# Substitutions at the interface between a helical minibinder and thioredoxin

The target was a thioredoxin from Eubacteriales, a member of a family of small proteins that reduce disulfides through a pair of active-site cysteines.

Target sequence: MAARINEQQFEEKVLKADKPVLVDFYSDTCIPCKRMAGVLGEIEDDYDGKLDVFKINVNYEQGLAGKYEVMSAPTLIYFIHGEQQWRLTGVVKREEITKLVTDI

Starting binder, 88 residues: SEAETERLMAELEKEAEDYFSKAYEILDKSDKPEAAEVTELFSRAEMKLFRVIKDAFRKNGPAAAEEVRRILKEAFEGMDKVLEEFEQ

This is the structural model for those sequences.
């Protein structure tokens, strides 16, 4: 299960990361977010050592949500060396995510 | 005080969380094709309301509570009308 991070941890764990990072912008109340969390848990396990997965609560980390223009949950953003590569909004299939992380 | 501000803010954030948790449940159980779009709109509303709560308390401290309660009441009343279309 992806670890929840705050703004200070985002700098160290996402912006300064050596590995690619998937960041899941979520809320605790959002049912589609729970489905996405399950999919991301599987990806975290399958890509252990190859990429990291973190989650950010949009209702409490409003600065980060604003900075990346996240307007609804769930929103998934992929980072390489602190640079945003792509984003997906809403619940997506595992295969849609794995295609994008494999080809990058 | 800062402690009083945090307590009141957390109380109202919890109230909003309880509302949206129930709303998402209603939408998730619905067979209507519109439910997915409305769920996204409710997610947008949730993020905006949390911003309103935090900004109001940051600006006015404990005094924000009355205004925030009024805003939440009006927002939830409007959203309830939308949810009526999805309740079984």
């Amino acid at each position: 299960m992806a670890a929840r991070i705050n703004e200070q941890q985002f700098e160290e764990k996402v912006l300064k990361a050596d590995k690619p990072v998937l960041v899941d912008f979520y809320s605790d109340t959002c049912i589609p977010c729970k489905r996405m969390a399950g999919v991301l848990g599987e990806i975290e396990d399958d890509y252990d050592g190859k990429l990291d997965v973190f989650k950010i609560n949009v209702n409490y980390e409003q600065g980060l949500a604003g900075k990346y223009e996240v307007m609804s949950a769930p929103t998934l953003i992929y980072f390489i060396h602190g640079e945003q590569q792509w984003r997906l909004t809403g619940v997506v299939k595992r295969e849609e995510i794995t295609k994008l992380v494999t080809d990058i | 005080s800062e402690a009083e501000t945090e307590r009141l803010m957390a109380e109202l954030e919890k109230e909003a969380e309880d509302y949206f948790s129930k709303a998402y449940e209603i939408l998730d159980k619905s067979d209507k094709p519109e439910a997915a779009e409305v769920t996204e709109l409710f997610s947008r509303a949730e993020m905006k309301l949390f911003r309103v709560i935090k900004d109001a308390f940051r600006k006015n401290g404990p005094a924000a509570a009355e205004e925030v309660r009024r805003i939440l009441k009006e927002a939830f009343e409007g959203m309830d009308k939308v949810l009526e279309e999805f309740e079984q």

The site comprised three neighbouring stretches of the target: S27 to R35 around the cysteines, V58 to G66, and the loop from V70 to A73. The binder's first helix lay along target T29 to I31 and reached Y60, while its second helix touched all three stretches.

All structures and effects on binding described here were computed, not measured. Each variant was made from, and compared with, the best design available at that point, called the template.

## The first helix and target T29 to I31

Judged against the starting design, E17→N with R44→K conferred diminished predicted binding. Binder N17 still lay against target T29 but lacked the glutamate's hydrogen bond to target Y60. On the second helix, K44 touched target S72 where the arginine had touched M71, and binder F20 also lost contact with target T29. The cost could not be assigned to either substitution, and neither was kept.

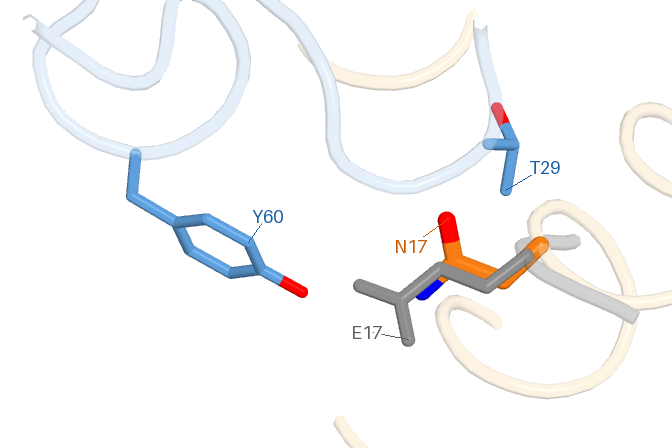
E17→N beside target T29 and Y60, with the old side chain in gray, the new one in orange and target residues in blue. In every panel, a dashed line is a polar contact in that particular model; the discussion ignores those that don't recur across predictions.

In the computational screen, F20→M was predicted to strengthen binding, and this variant became the template. Both side chains rested on target T29 from the first helix, so the contacts alone did not explain the gain. Flexible methionine may have fitted the small threonine more easily than a rigid ring did.

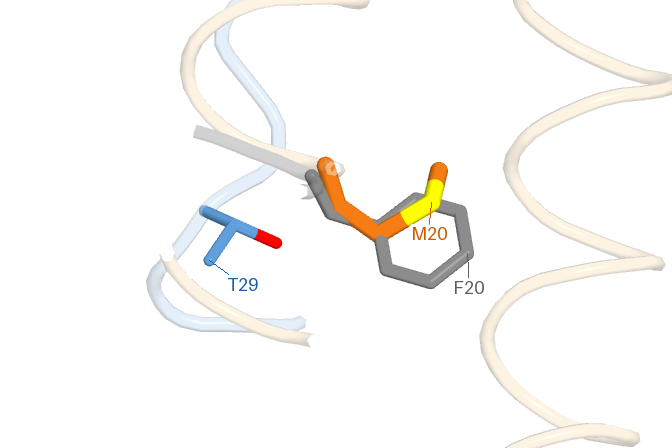
F20→M beside target T29.

Put simply, Y24→R with R51→L made the modelled binder stick far less tightly, leaving it without a reliable placement. Binder Y24 had covered target T29, C30 and I31, whereas R51, on the second helix, had only grazed target Q62. Exchanging an aromatic ring for a charge over this largely nonpolar patch was the likelier cause, although the substitutions were not separated.

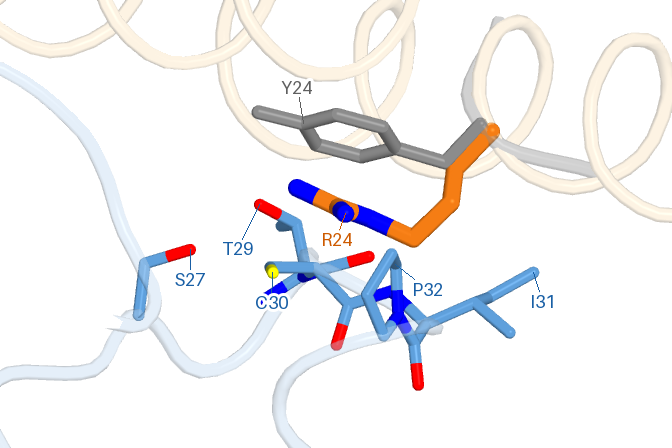
Y24→R with target S27 and T29 to P32.

## The second helix and the target loops

Against the template, S43→K was predicted to lose on binding by a wide margin. Binder S43 had sat against target S72 and hydrogen-bonded to the backbone of target A73, and no dependable complex emerged with lysine. A serine reaches a partner's backbone only at close range, which suggested little room for a long side chain.

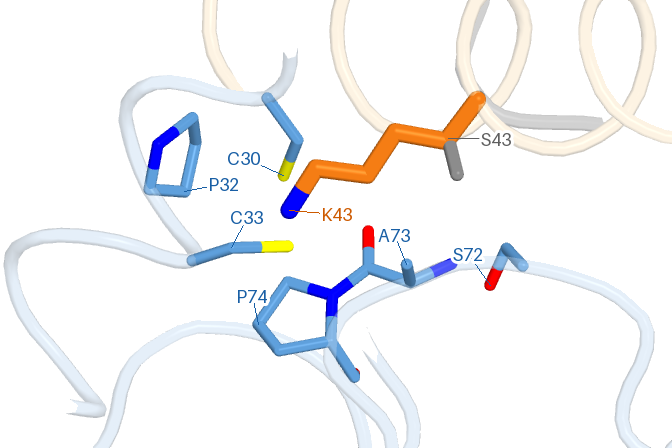
S43→K with target C30, P32, C33 and S72 to P74.

Compared with the template, M47→A conferred greatly diminished predicted binding, and the binder's position became uncertain. The methionine had spanned two target loops, touching V58 in one and V70, M71 and S72 in the other. Alanine's single methyl group was probably too small to fill this partly hydrophobic space.

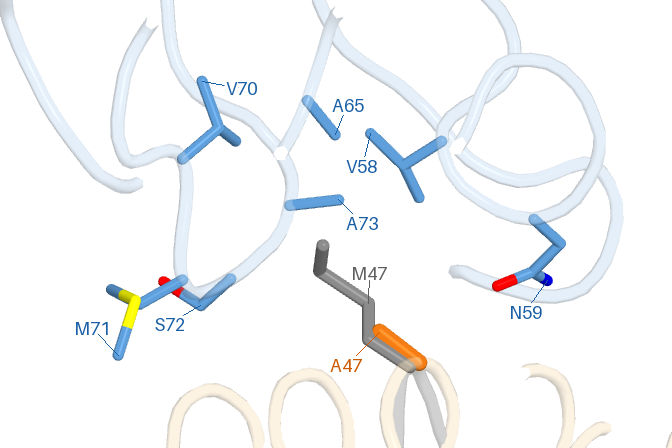
M47→A with target V58, N59, A65 and V70 to A73.

In the screen, F50→S was predicted to weaken binding sharply. The binder's phenyl ring had lain against target N59 and Y60, and the serine variant could not be placed with confidence. A small polar side chain presumably could not replace the broad surface that the ring buried.

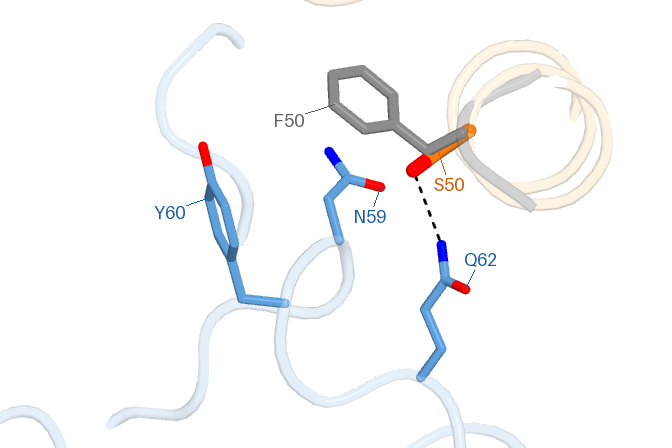
F50→S with target N59, Y60 and Q62.

## The surfaces around target Y60 and I31

In simple terms, E13→Q made the modelled binder stick more tightly, and it joined M20 in the template. On the first helix, E13 had only brushed target Y60, whereas Q13 settled against it. Glutamine has about the same reach as glutamate without the charge, which may have made it easier to hold beside an aromatic ring.

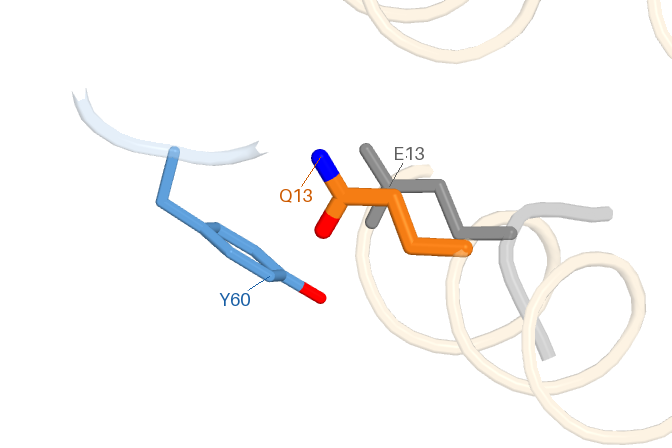
E13→Q beside target Y60.

Set against this template, Y24→S with F50→N lost heavily on predicted binding and yielded no well-defined complex. The pair removed one binder ring from target T29, C30 and I31 and another from target N59 and Y60. The result was consistent with a need for bulky side chains, but because a small polar residue at position 50 had already been costly alone, it did not establish the contribution of Y24.

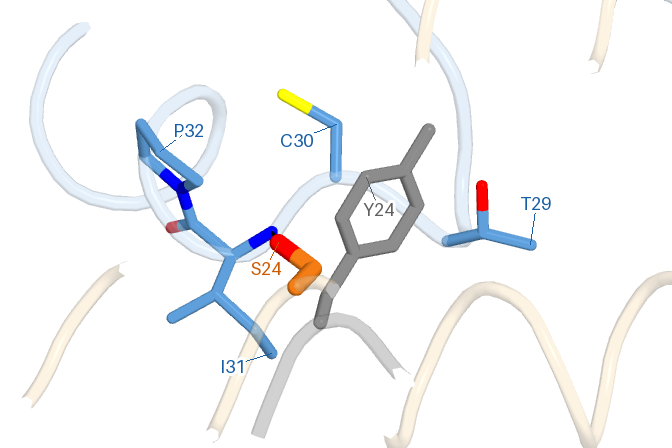
Y24→S with target T29, C30, I31 and P32.

Judged against the template, D28→S in the binder's first helix conferred much poorer predicted binding. Serine still touched target I31 but could not form the aspartate's salt bridge with target R35. Contacts between binder Q13 and target Y60, and between binder E25 and target I31, also disappeared. The charge pair may therefore have helped to position the whole helix.

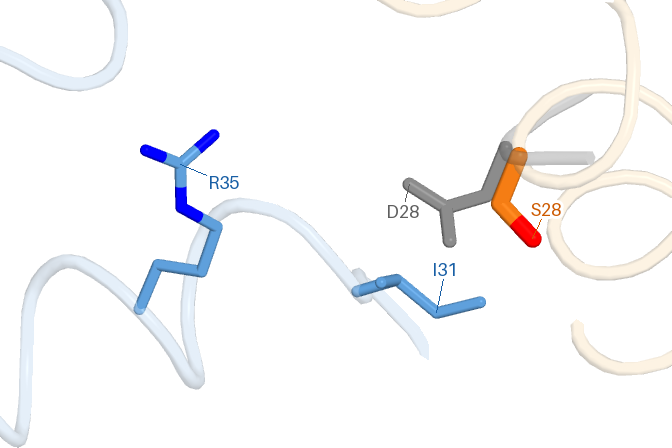
Binder D28→S with target I31 and R35.

In the computational screen, Q13→S was predicted to weaken binding. Unlike the glutamine, which had leaned on target Y60, serine made no consistent contact with the target, and binder F50 lost touch with Y60 as well. An unfavourable approach between binder E17 and target D28 was relieved, evidently without compensating. Neutrality alone thus seemed insufficient at position 13, where length or glutamine's greater helix preference may also have mattered.

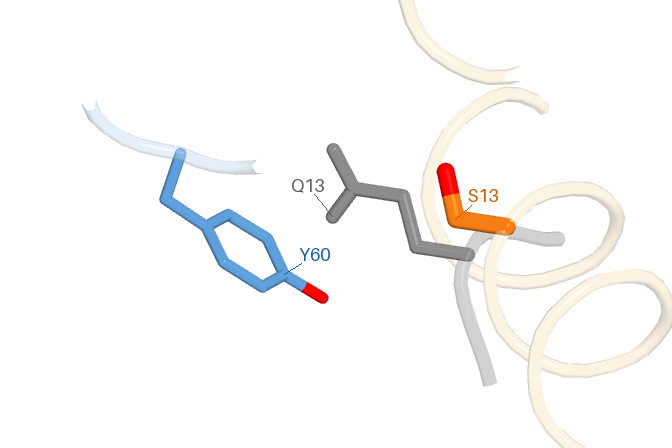
Q13→S beside target Y60.

Put simply, F50→I made the modelled binder hold less tightly. Isoleucine kept the contact with target N59, but the contact with target Y60 and the hydrogen bond from the binder backbone to target Q62 were gone. Target Y60 also lost its contact with binder Q13 and its hydrogen bond with binder E17. New interactions of binder R44 with target S72, and of binder K54 with the target N59 backbone, did not make up the difference. Hydrophobicity apparently could not substitute for the ring's shape and reach.

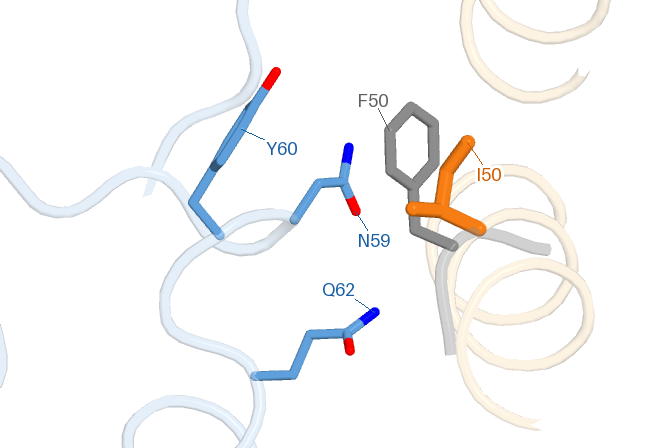
F50→I with target N59, Y60 and Q62.

## The middle of the second helix

Against the template, A16→V with M47→I was predicted to win on binding, and both substitutions were carried forward. Position 16, on the first helix, made no stable target contact before or after. Binder I47 retained target V58 and S72 but gave up V70 and M71, while binder R44 gained target S72 and binder Q13 left target Y60.

These contacts offered no clear explanation for the gain. Isoleucine may have filled the space beside target V58 more compactly, or valine may have adjusted the binder's own packing, but neither substitution was examined alone.

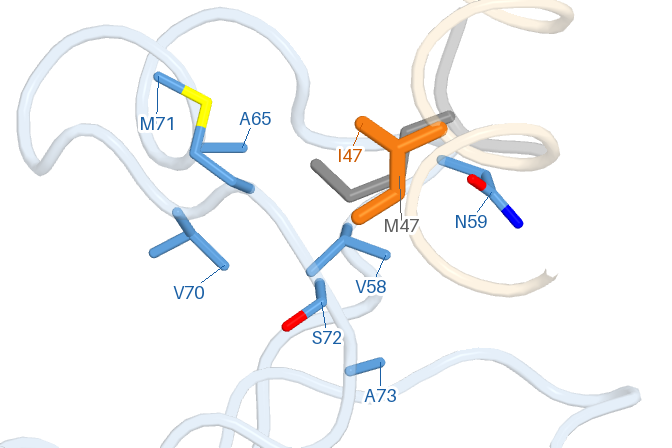
M47→I with target V58, N59, A65 and V70 to A73.

Relative to the updated template, E40→I with E46→S conferred greatly diminished predicted binding, with no trustworthy bound arrangement. Binder E40 had scarcely reached target S72, whereas E46 had hydrogen-bonded to target S27, T29 and N59. A carboxylate can accept bonds from several hydroxyl and amide groups at once, as a short serine cannot. Loss of that network was the more plausible cause, though an effect of I40 was not excluded.

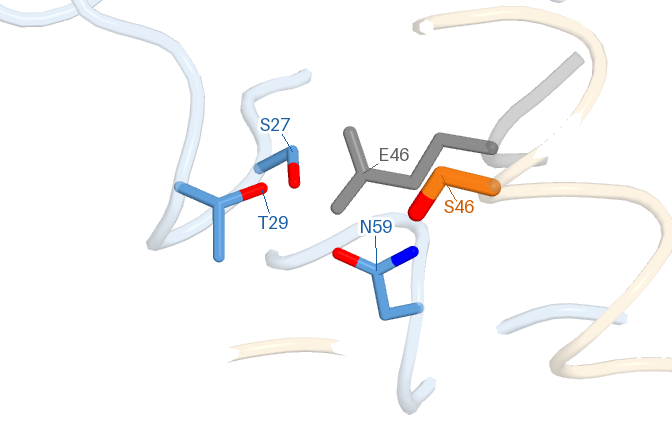
E46→S with target S27, T29 and N59.

In the screen, R44→D was predicted to weaken binding severely. The arginine had stretched along target M71 and S72, but the aspartate made only glancing contact with target Q9 and K13, outside the original site. Binder K54 also lost target Q62. These changes suggested that the binder had shifted, although the effects of shortening the side chain and reversing its charge could not be distinguished.

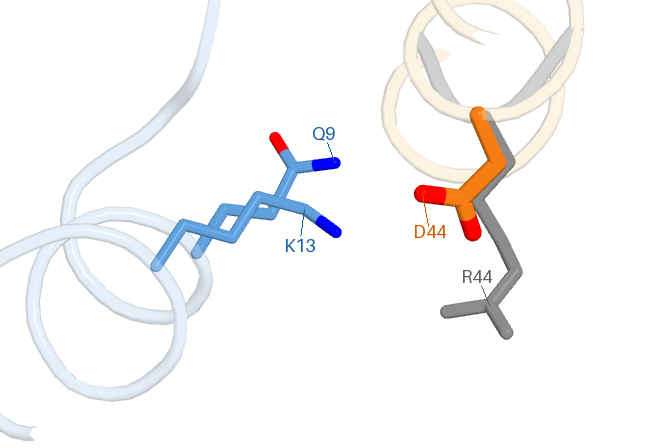
R44→D with target Q9 and K13.

## Both helices, from target T29 to the Q62 and S72 surfaces

In simple terms, E17→D left the modelled binder sticking about as tightly as before, and the template was retained. The shorter acid kept its contact with target T29 and lost both the hydrogen bond to target Y60 and the close approach to negatively charged target D28. Packing of binder M20 on target T29, and of binder E46 on target N59, also lapsed. Reduced repulsion may have offset these losses, or the lost contacts may have contributed little.

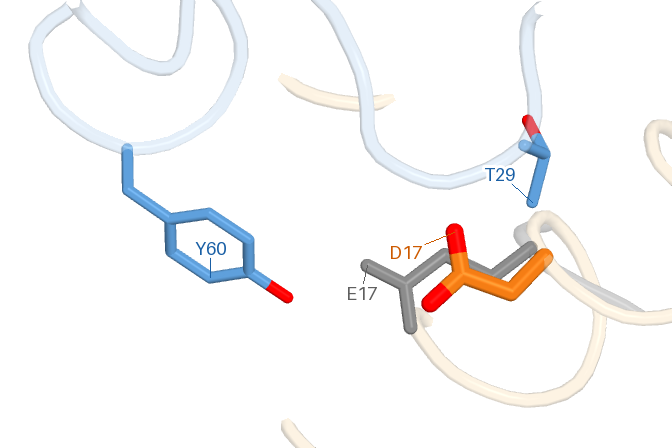
E17→D with target T29 and Y60.

Against the template, R44→K with F50→L fell far behind on predicted binding, and the binder found no settled position. R44 had contacted target M71 and S72, and F50 had contacted target N59, Y60 and, through its backbone, Q62. Charge was conserved at one position and hydrophobicity at the other, so side-chain shape probably mattered at one or both.

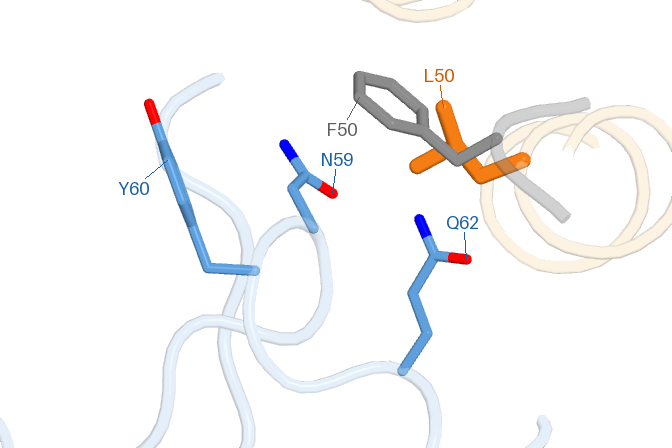
F50→L with target N59, Y60 and Q62.

Judged against the template, S43→E conferred much weaker predicted binding. No reliable complex replaced the one in which serine had met target S72 and the A73 backbone. Long side chains of both charges had now fared badly here, pointing to crowding or loss of the serine hydrogen bond more than to the sign of the charge.

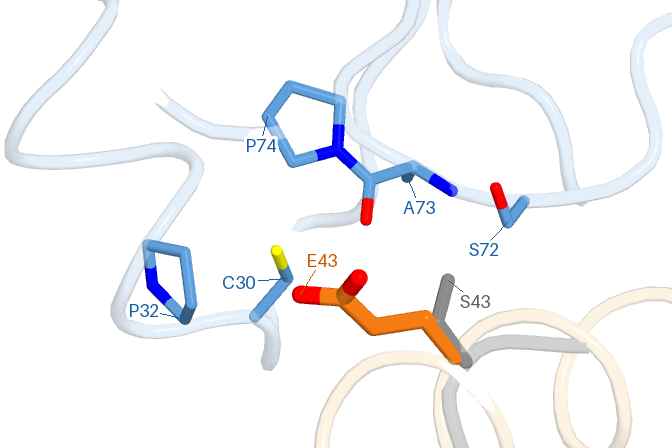
S43→E with target C30, P32 and S72 to P74.

In the computational screen, K54→R was predicted to leave binding essentially unchanged, and lysine was kept. Both side chains reached from the second helix to target Q62. This edge of the interface appeared to accept either long, positively charged residue.

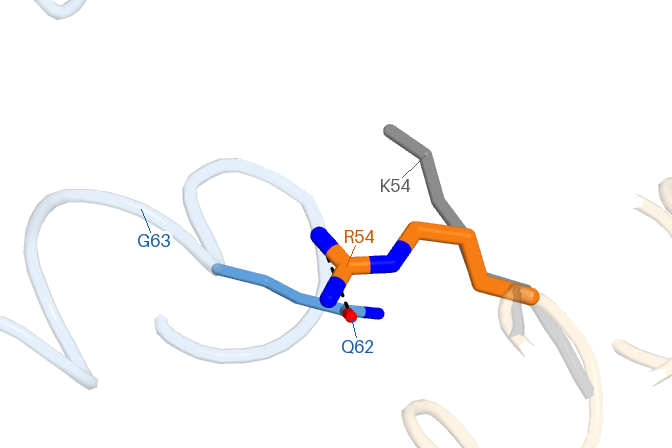
K54→R with target Q62 and G63.

Put simply, F50→Y made the modelled binder stick less tightly. Tyrosine preserved the contacts with target N59 and Y60 and the backbone hydrogen bond to target Q62, but binder E17 lost its hydrogen bond to Y60. That bond had also vanished with E17→D at no evident cost, so it was an incomplete explanation. The added hydroxyl may have been awkward to accommodate against the target.

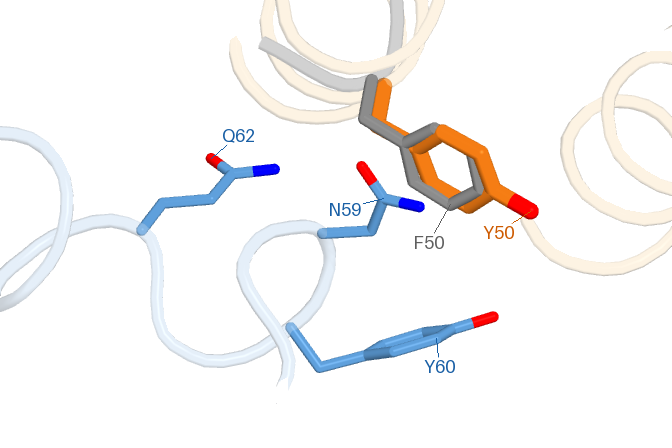
F50→Y with target N59, Y60 and Q62.

## The whole interface

The best design overall carried E13→Q, A16→V, F20→M and M47→I. It was predicted to bind far better than the starting design, and its interface was modelled with confidence.

Final binder sequence: SEAETERLMAELQKEVEDYMSKAYEILDKSDKPEAAEVTELFSRAEIKLFRVIKDAFRKNGPAAAEEVRRILKEAFEGMDKVLEEFEQ

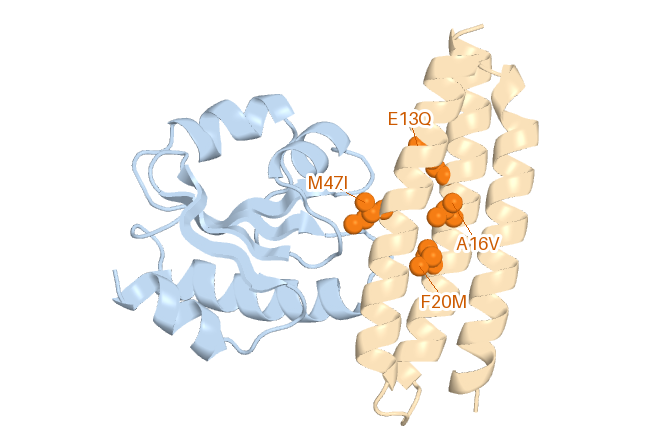
The final complex, with the target in pale blue, the binder in pale orange and side chains that differ from the start as orange spheres.

On the binder's second helix, the predictions favoured a small serine at 43 against the target A73 backbone, arginine at 44 along target M71 and S72, a substantial hydrophobic residue at 47 beside target V58, and phenylalanine at 50 against target N59 and Y60. On the first helix, they favoured aspartate at 28 paired with target R35, methionine over phenylalanine at 20, and glutamine over glutamate or serine at 13. Binder Y24 over target T29 to I31, and binder E46 among target S27, T29 and N59, also appeared to carry the interface, although the evidence for them, as for V16 and I47, came only from paired substitutions.

The predictions tolerated either acid at binder position 17 and either lysine or arginine at 54. They disfavoured long charged side chains at 43, aspartate at 44, truncation at 28 or 47, and every replacement tried for F50, including the closely related tyrosine.